# Mutating a nanobody against a Chloroflexota response regulator

A histidine sits on an exposed strand of this target, offering a binder both its ring and its backbone for hydrogen bonds, with helices on either side. The protein is a response regulator from a Chloroflexota bacterium, possibly just one domain of it. Every structure and outcome here was predicted by a model, and no binding was measured.

Target: MATIVFCEDQGVVRELIWVAMKPTPHLIKVAADGQEGLELIVRMRPQLIVTDVVMPRMGGFKLAAAVRHAASLRHIPIVFMTASLQPDEIGQFAAHGAIAHIAKPFSPNELRETISDVLTGTRQHMDARFATVR

Starting nanobody, numbered sequentially: QVQLQESGGGLVQAGGSLRLSCAVSGITFSASDFYWYRQAPGKQRELVAIILTDGSTIYADSAKGRFTISRDNTKNTVYLQMDNLKPEDTAVYYCNADYRGFFYWGQGTQVTVSS

Computed backbone of the complex, before any changes:
């Protein structure tokens, strides 16, 4: 069981997140923007942050920068949810300290798999599975 | 396990050249996009160049015309050719892979450009 903070401004996507995560043992909190998200992160000290990039008041990049600036929070893994296919934008996720990104739209299974991979720390073994064509 | 190992850094005079290499194992090289980043002391890490699976490239403005990213799928190696180096290019240079949505980092190689 892990505490996970999601940041997503679109209600339909927030509902998808809730449905996707309902069968999991994790404690889920969903913020509507980066400012609310940061407040939750400070209070709850989650094991994972999953954030959209574009949100009102505080976007995902500014949220990530705030998390990485704080000594008590800077080790929390960050995953970006993005509709962007632009390589230079994806490169900015890595520059802001993200461990992964997930394309929108995503299925419930895709979300759960990404979260499981991050939380278990087995990404390198899972990456070997992704390299099965060798 | 995934490994990215940078090499080729060092000390060079302004106007000189260096070629960085990044040897990659543990992922499917041909299915990965690769990035070079650099981080100068006291500064945020910045993107320098990108090479995609199809071989197309994208450069930061500071690198255009001077740096060339390339990949050799037979050697599982990414390169950054750096020409006409300037003191402001002094930084630790990092190789990064995006494989199926997950980022993998090398340990970095130091490039120092003296005036």
């Amino acid at each position: 069981m892990a505490t996970i903070v999601f940041c997503e401004d679109q209600g339909v996507v927030r509902e998808l997140i809730w449905v996707a995560m309902k069968p999991t043992p994790h404690l889920i909190k969903v913020a509507a923007d980066g400012q609310e998200g940061l407040e939750l992160i400070v209070r709850m000290r989650p094991q994972l942050i999953v954030t959209d990039v574009v949100m009102p008041r505080m976007g995902g990049f500014k949220l990530a920068a705030a998390v990485r600036h704080a000594a008590s929070l800077r080790h929390i893994p960050i995953v970006f949810m993005t509709a962007s296919l632009q390589p230079d934008e994806i490169g900015q996720f890595a520059a802001h300290g993200a461990i992964a990104h997930i394309a929108k739209p995503f299925s419930p299974n895709e979300l759960r798999e990404t979260i499981s991979d991050v939380l278990t720390g087995t990404r390198q073994h899972m990456d070997a599975r992704f390299a099965t064509v060798r | 396990q995934v490994q990215l190992q940078e090499s080729g850094g060092g000390l060079v005079q302004a106007g000189g050249s260096l070629r960085l290499s990044c040897a990659v194992s543990g992922i499917t090289f041909s299915a990965s996009d690769f990035y070079w980043y650099r981080q100068a002391p006291g500064k945020q890490r910045e993107l320098v160049a990108i090479i995609l699976t199809d071989g197309s490239t994208i450069y930061a403005d500071s690198a255009k015309g001077r740096f060339t990213i390339s990949r050799d799928n037979t050697k599982n190696t990414v390169y950054l050719q750096m020409d006409n180096l300037k003191p402001e290019d002094t930084a630790v240079y990092y190789c990064n892979a995006d494989y199926r949505g997950f980022f993998y980092w090398g340990q970095g190689t130091q490039v120092t450009v003296s005036s």

In the starting model, the nanobody's CDR3 loop paired with the target strand at Ile99 and His101, flanked by CDR3's Phe102 and Phe103. CDR1, CDR2 and framework residues covered the target helix running from Pro87 to Ala95. All mutations were in the nanobody, and each variant was built on and compared with the best design so far, the incumbent.

## Ser56Gly/Gly101Asn

Ser56 in CDR2 had no lasting contact, while Gly101 in CDR3 hydrogen-bonded backbone to backbone with target His101. Computed binding fell sharply. The variant could not be placed reliably, leaving no contacts to interpret.

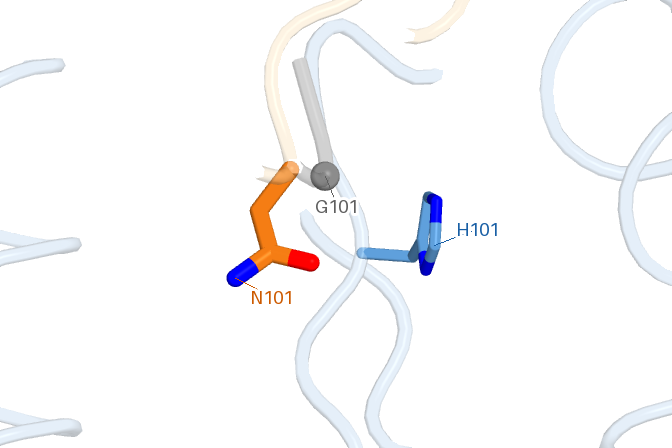
Gly101Asn overlaid on the earlier pose beside target His101, with old side chains gray, new ones orange and target residues blue. Throughout, dashed lines are the polar contacts of just the one model drawn; the text goes by what most predictions agree on, which may be fewer bonds.

## Asp98His/Tyr99Gln

In CDR3, Asp98 touched and hydrogen-bonded to target His101, and Tyr99 had no regular partner. The calculation strongly disfavored the pair and found no trustworthy pose. A ring at 98 may crowd the target histidine.

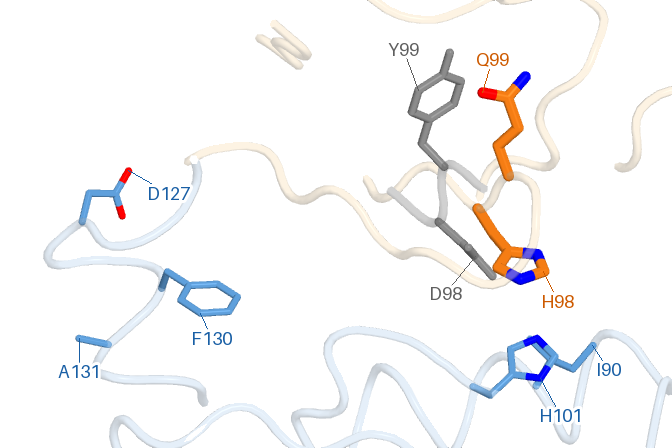
Asp98His/Tyr99Gln with target Ile90, His101 and Asp127.

## Ser56Gly/Ile58Arg

Ser56 was free of the target, and its CDR2 neighbor Ile58 rested on target Pro87. Predicted affinity increased, making this the incumbent. Gly56 stayed clear, while Arg58 grazed target Pro87 and Asp88, whose negative charge may suit it. Elsewhere, nanobody Phe102 reached target His125, Trp105 reached target Asp127, and Arg45 approached the like-charged target Arg129.

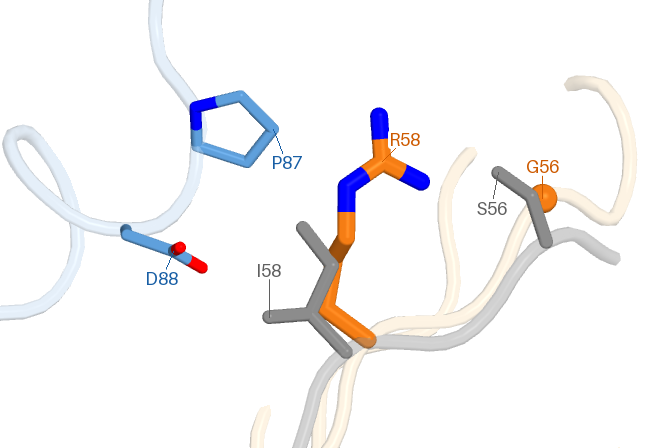
Ser56Gly/Ile58Arg near target Pro87 and Asp88.

## Phe102Tyr/Tyr104Phe

Phe102 lay against target Ala100, Thr114, Asp117, Val118 and His125, and Tyr104 also touched that histidine. The variant ranked far lower. No dependable pose emerged, though a hydroxyl at 102 might be awkward against this partly nonpolar patch.

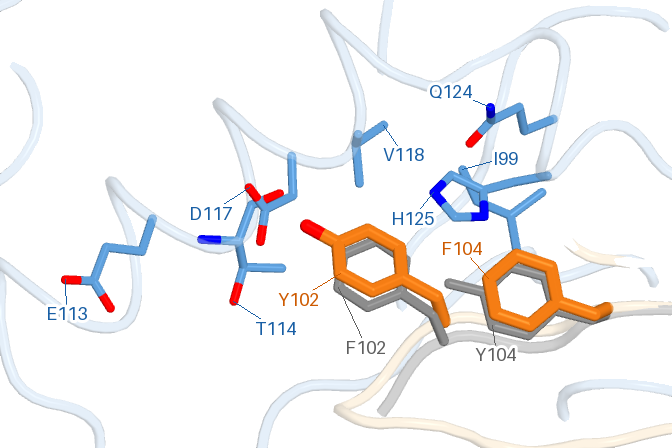
Phe102Tyr/Tyr104Phe overlaid on the earlier pose, with target Thr114, Asp117, Val118 and His125.

## Asn96Val/Gly101Gln

Asn96 in CDR3 brushed target Ala94, and Gly101 paired with the target strand. Computed binding went down steeply. Val96 lost its contact, while Gln101 kept the backbone bond and leaned on target His101. The contacts do little to explain the drop.

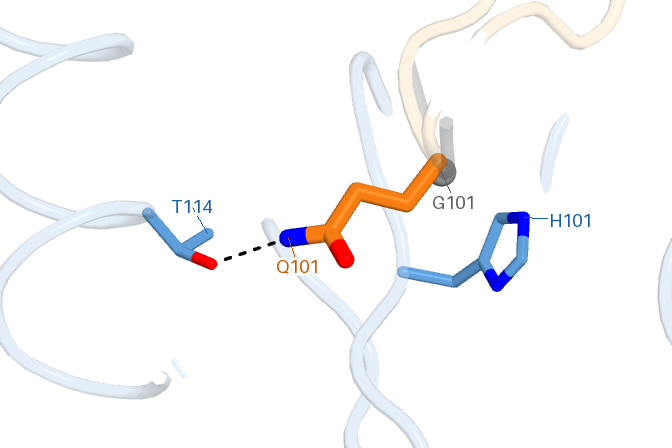
Gly101Gln beside target His101 and Thr114.

## Gly101Arg/Phe102Tyr

Gly101 bonded to target His101, next to Phe102 on the patch around target Val118. This variant was predicted to bind much more weakly. Arg101 gained a hydrogen bond to target Thr114 and a salt bridge to target Asp117, but the pose shifted and Tyr102 retained only target Ala100 and Val118. The new polar bonds apparently could not repay the lost packing.

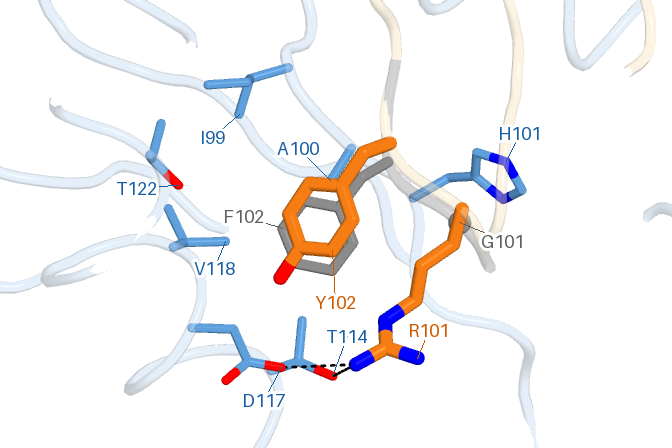
Gly101Arg/Phe102Tyr with target His101, Thr114, Asp117 and Val118.

## Tyr35Phe/Leu52Ile

Tyr35 in CDR1 covered target Gly91, and Leu52 in CDR2 met target Pro87. Predicted affinity decreased greatly. Both replacements kept those partners, and although nanobody Trp105 left target Asp127, the cause was unclear.

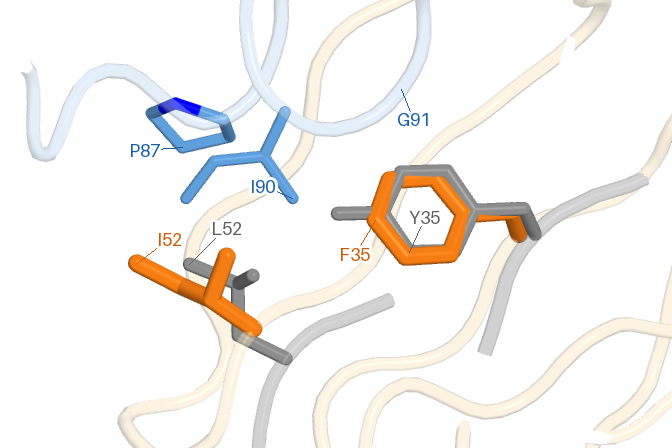
Tyr35Phe/Leu52Ile against target Pro87 and Gly91.

## Gly101Trp/Phe102Gly

Gly101 held the target strand by its backbone, while Phe102 spread across the adjoining patch. Moving the bulk one position earlier was heavily disfavored by the calculation. In a shifted pose, Trp101 contacted target Leu85 and His101, and Gly102 only skimmed target Ile99 and Ala100. Uncovering target Val118 was probably costly.

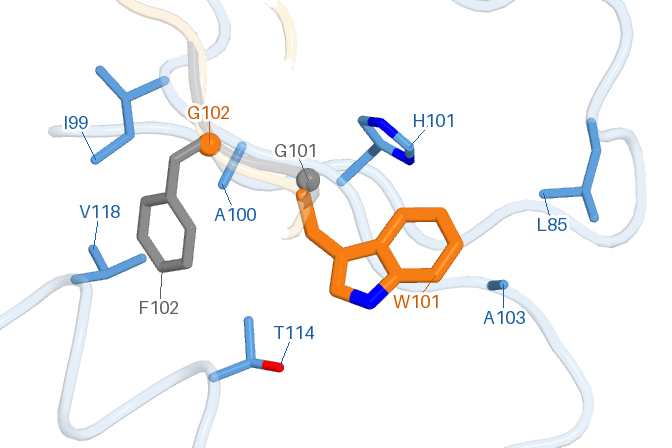
Gly101Trp/Phe102Gly with target Leu85, Ala100, His101 and Val118.

## Tyr35Thr/Asp98Asn

Tyr35 sat over target Gly91, and Asp98 bonded to target His101. Computed binding went up, and both mutations were kept. Thr35 stood clear of the target as framework Leu47 took up contact with target Gly91, and Asn98 preserved the hydrogen bond. A smaller residue at 35 may let the helix settle closer, or a neutral amide may be easier to bury at 98.

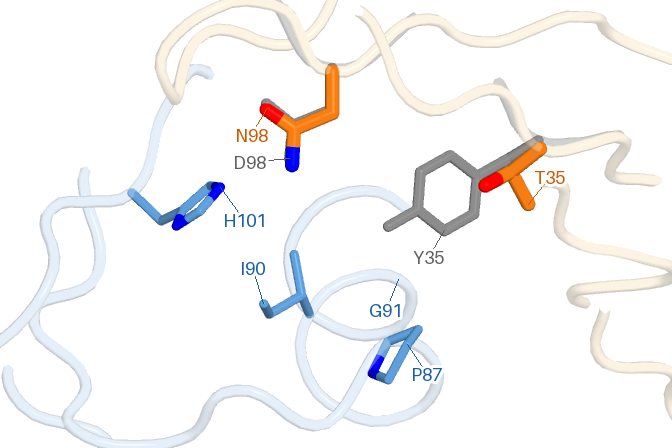
Tyr35Thr/Asp98Asn with target Pro87, Gly91 and His101.

## Thr35Tyr/Gly101Asn

Thr35 had no stable partner, and Gly101 still paired with target His101. This variant ranked lower. The restored Tyr35 touched target Gly91 and bonded to the backbone of target Pro87, but nanobody Leu47 lost its contact. Asn101 kept the strand bond and touched target His101. Either mutation could have been responsible.

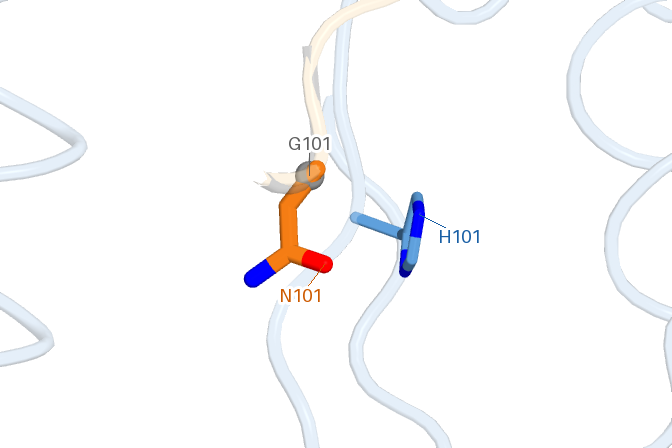
Gly101Asn next to target His101.

## Arg58His/Asn98Tyr

In the incumbent, Arg58 formed a salt bridge with target Asp88, and Asn98 bonded to target His101. Predicted affinity plunged. With no credible pose the reason was uncertain, but both ring-bearing residues tried at 98 had now appeared in variants that could not be placed.

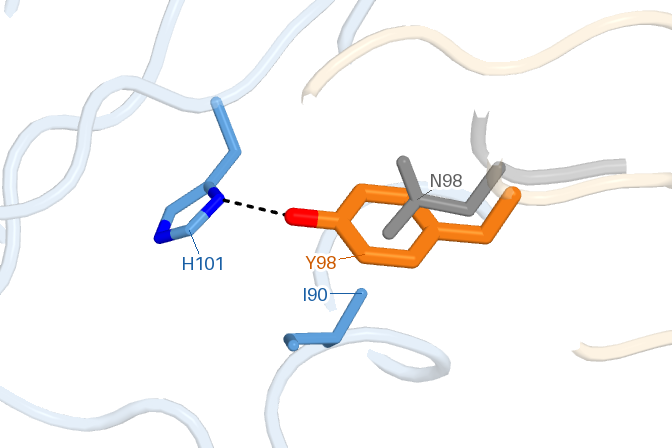
Asn98Tyr with target Ile90 and His101.

## Phe102Trp/Phe103Tyr

Phe102 covered the patch around target Val118. Phe103 nestled among target Ile90, Phe93, Ala94 and residues 98 to 101, bonding to the backbone of target Ile99. The calculation disfavored the pair by a wide margin. Trp102 additionally reached target Ile99 and Arg123, while Tyr103 hydrogen-bonded to target His101 and nanobody Asn98 lost its bond there. The new hydroxyl may have competed for the histidine.

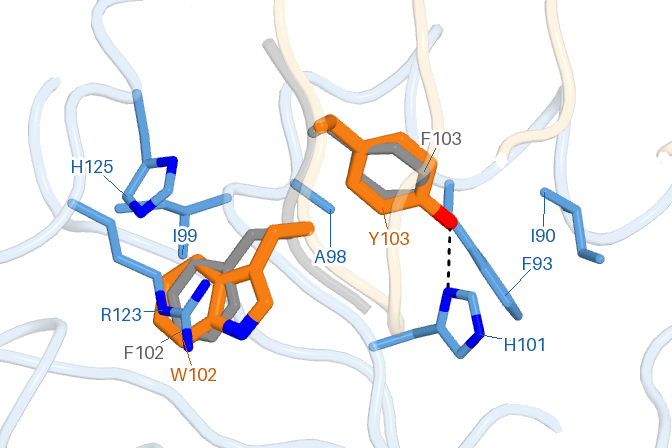
Phe102Trp/Phe103Tyr with target Ile90, Phe93, His101 and Arg123.

## Thr28Ile/Gly101Thr

Thr28 in CDR1 had no consistent contact, and Gly101 met the target through its backbone. The variant was predicted to bind more weakly. Ile28 remained free, and Thr101 added a bond to the backbone of target His101, but nanobody Arg45 lost a salt bridge to target Asp127. Glycine may allow a loop shape that side chains strain.

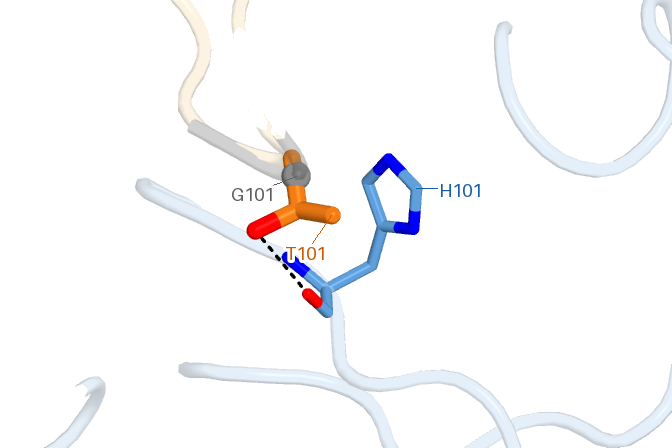
Gly101Thr beside target His101.

## Ile50Phe/Tyr104Val

Ile50 in CDR2 touched target Pro87, while Tyr104 now lacked a regular partner. Computed binding dropped a long way. Phe50 contacted target Pro87 and Asp88, Val104 engaged nothing, and nanobody Arg45 parted from target Asp127 and Arg129. The larger side chain at 50 may have nudged the framework away.

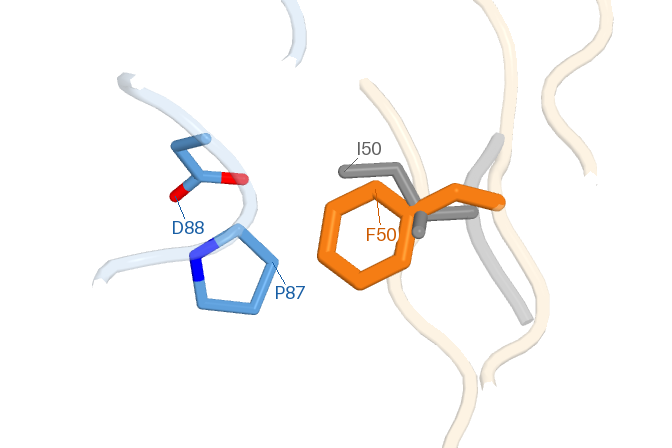
Ile50Phe against target Pro87 and Asp88.

## Leu52Phe/Phe102Ile

Leu52 rested on target Pro87, and Phe102 on target Ala100, Thr114, Asp117 and Val118. The result ranked far below the incumbent. Its placement was too uncertain to read, though branched isoleucine may cover that patch less well than a flat ring.

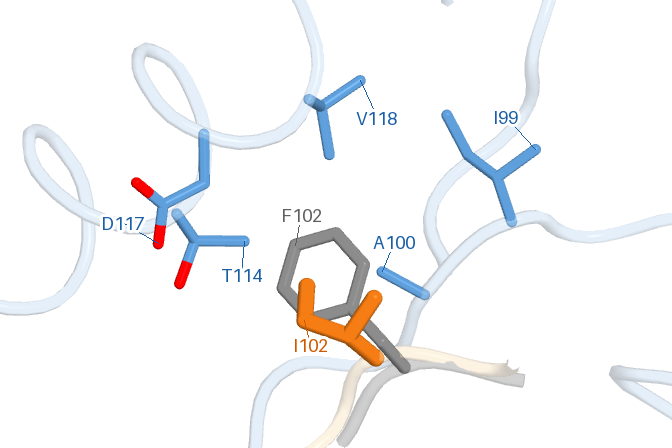
Phe102Ile with target Ala100, Thr114, Asp117 and Val118.

## Arg58Asn/Gly101Leu

Arg58 was salt-bridged to target Asp88, and Gly101 paired with target His101. Much weaker binding was predicted. Asn58 only just reached the aspartate, Leu101 met target Thr114, and the pose shifted, separating nanobody Arg45 from target Asp127 and Arg129. Asparagine may be too short, and leucine too bulky.

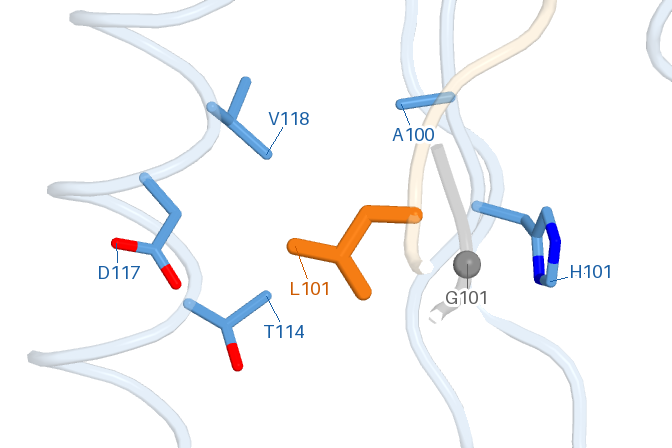
Gly101Leu with target His101, Thr114 and Asp117.

## Leu52Thr/Arg58Gln

Leu52 contacted target Pro87, and Arg58 paired with target Asp88. The calculation favored this variant, which became the incumbent. Thr52 kept the proline contact, while Gln58 lay against the proline and hydrogen-bonded to the backbone of target Asp88. Reach and hydrogen bonding may matter more than charge at 58, though Thr52 could share the credit.

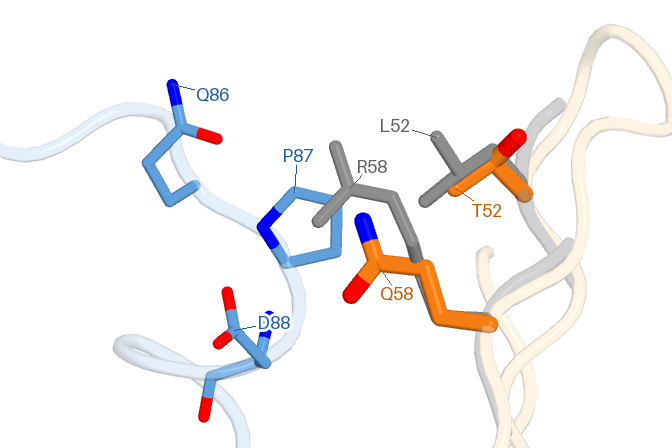
Leu52Thr/Arg58Gln with target Gln86, Pro87 and Asp88.

## What this target wants

The best design carried Tyr35Thr/Leu52Thr/Ser56Gly/Ile58Gln/Asp98Asn. It ranked far above the start, with a confidently predicted interface.

Final nanobody: QVQLQESGGGLVQAGGSLRLSCAVSGITFSASDFTWYRQAPGKQRELVAIITTDGGTQYADSAKGRFTISRDNTKNTVYLQMDNLKPEDTAVYYCNANYRGFFYWGQGTQVTVSS

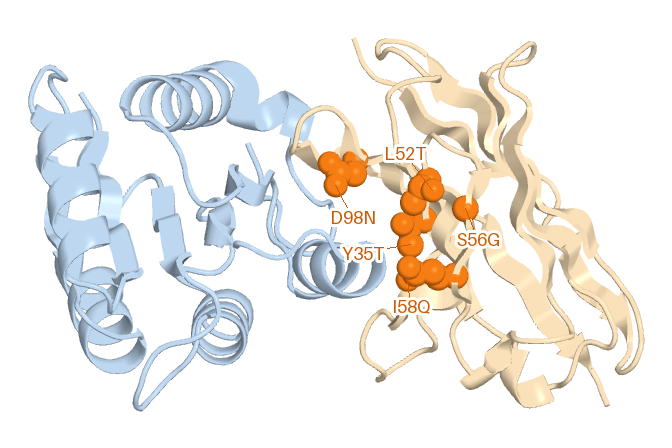
The final complex, with the target pale blue, the nanobody pale orange and side chains that differ from the start as orange spheres.

Mutations always came in pairs, so preferences at single positions are inferences. The predictions favor a CDR3 that pairs with target Ile99 and His101, using glycine at 101 and a compact hydrogen-bonding residue such as asparagine at 98. They favor phenylalanine at 102, over target Ala100 and Val118, and at 103, in the hydrophobic hollow by target Ile90 and Phe93.

Around target Pro87 and Asp88, they favor modest side chains such as Ile50 and Thr52, with a long polar one at 58. A small residue at 35 appears to suit the neighboring helix, leaving framework Tyr37 and Leu47 to engage target Gly91 and Trp105 to cover target Ala94.

The calculations argue against rings at 98, extra bulk at 50 or 52, and replacing Gly101 or either CDR3 phenylalanine. Every variant with a side chain at 101 ranked lower, even when it added hydrogen bonds or a salt bridge.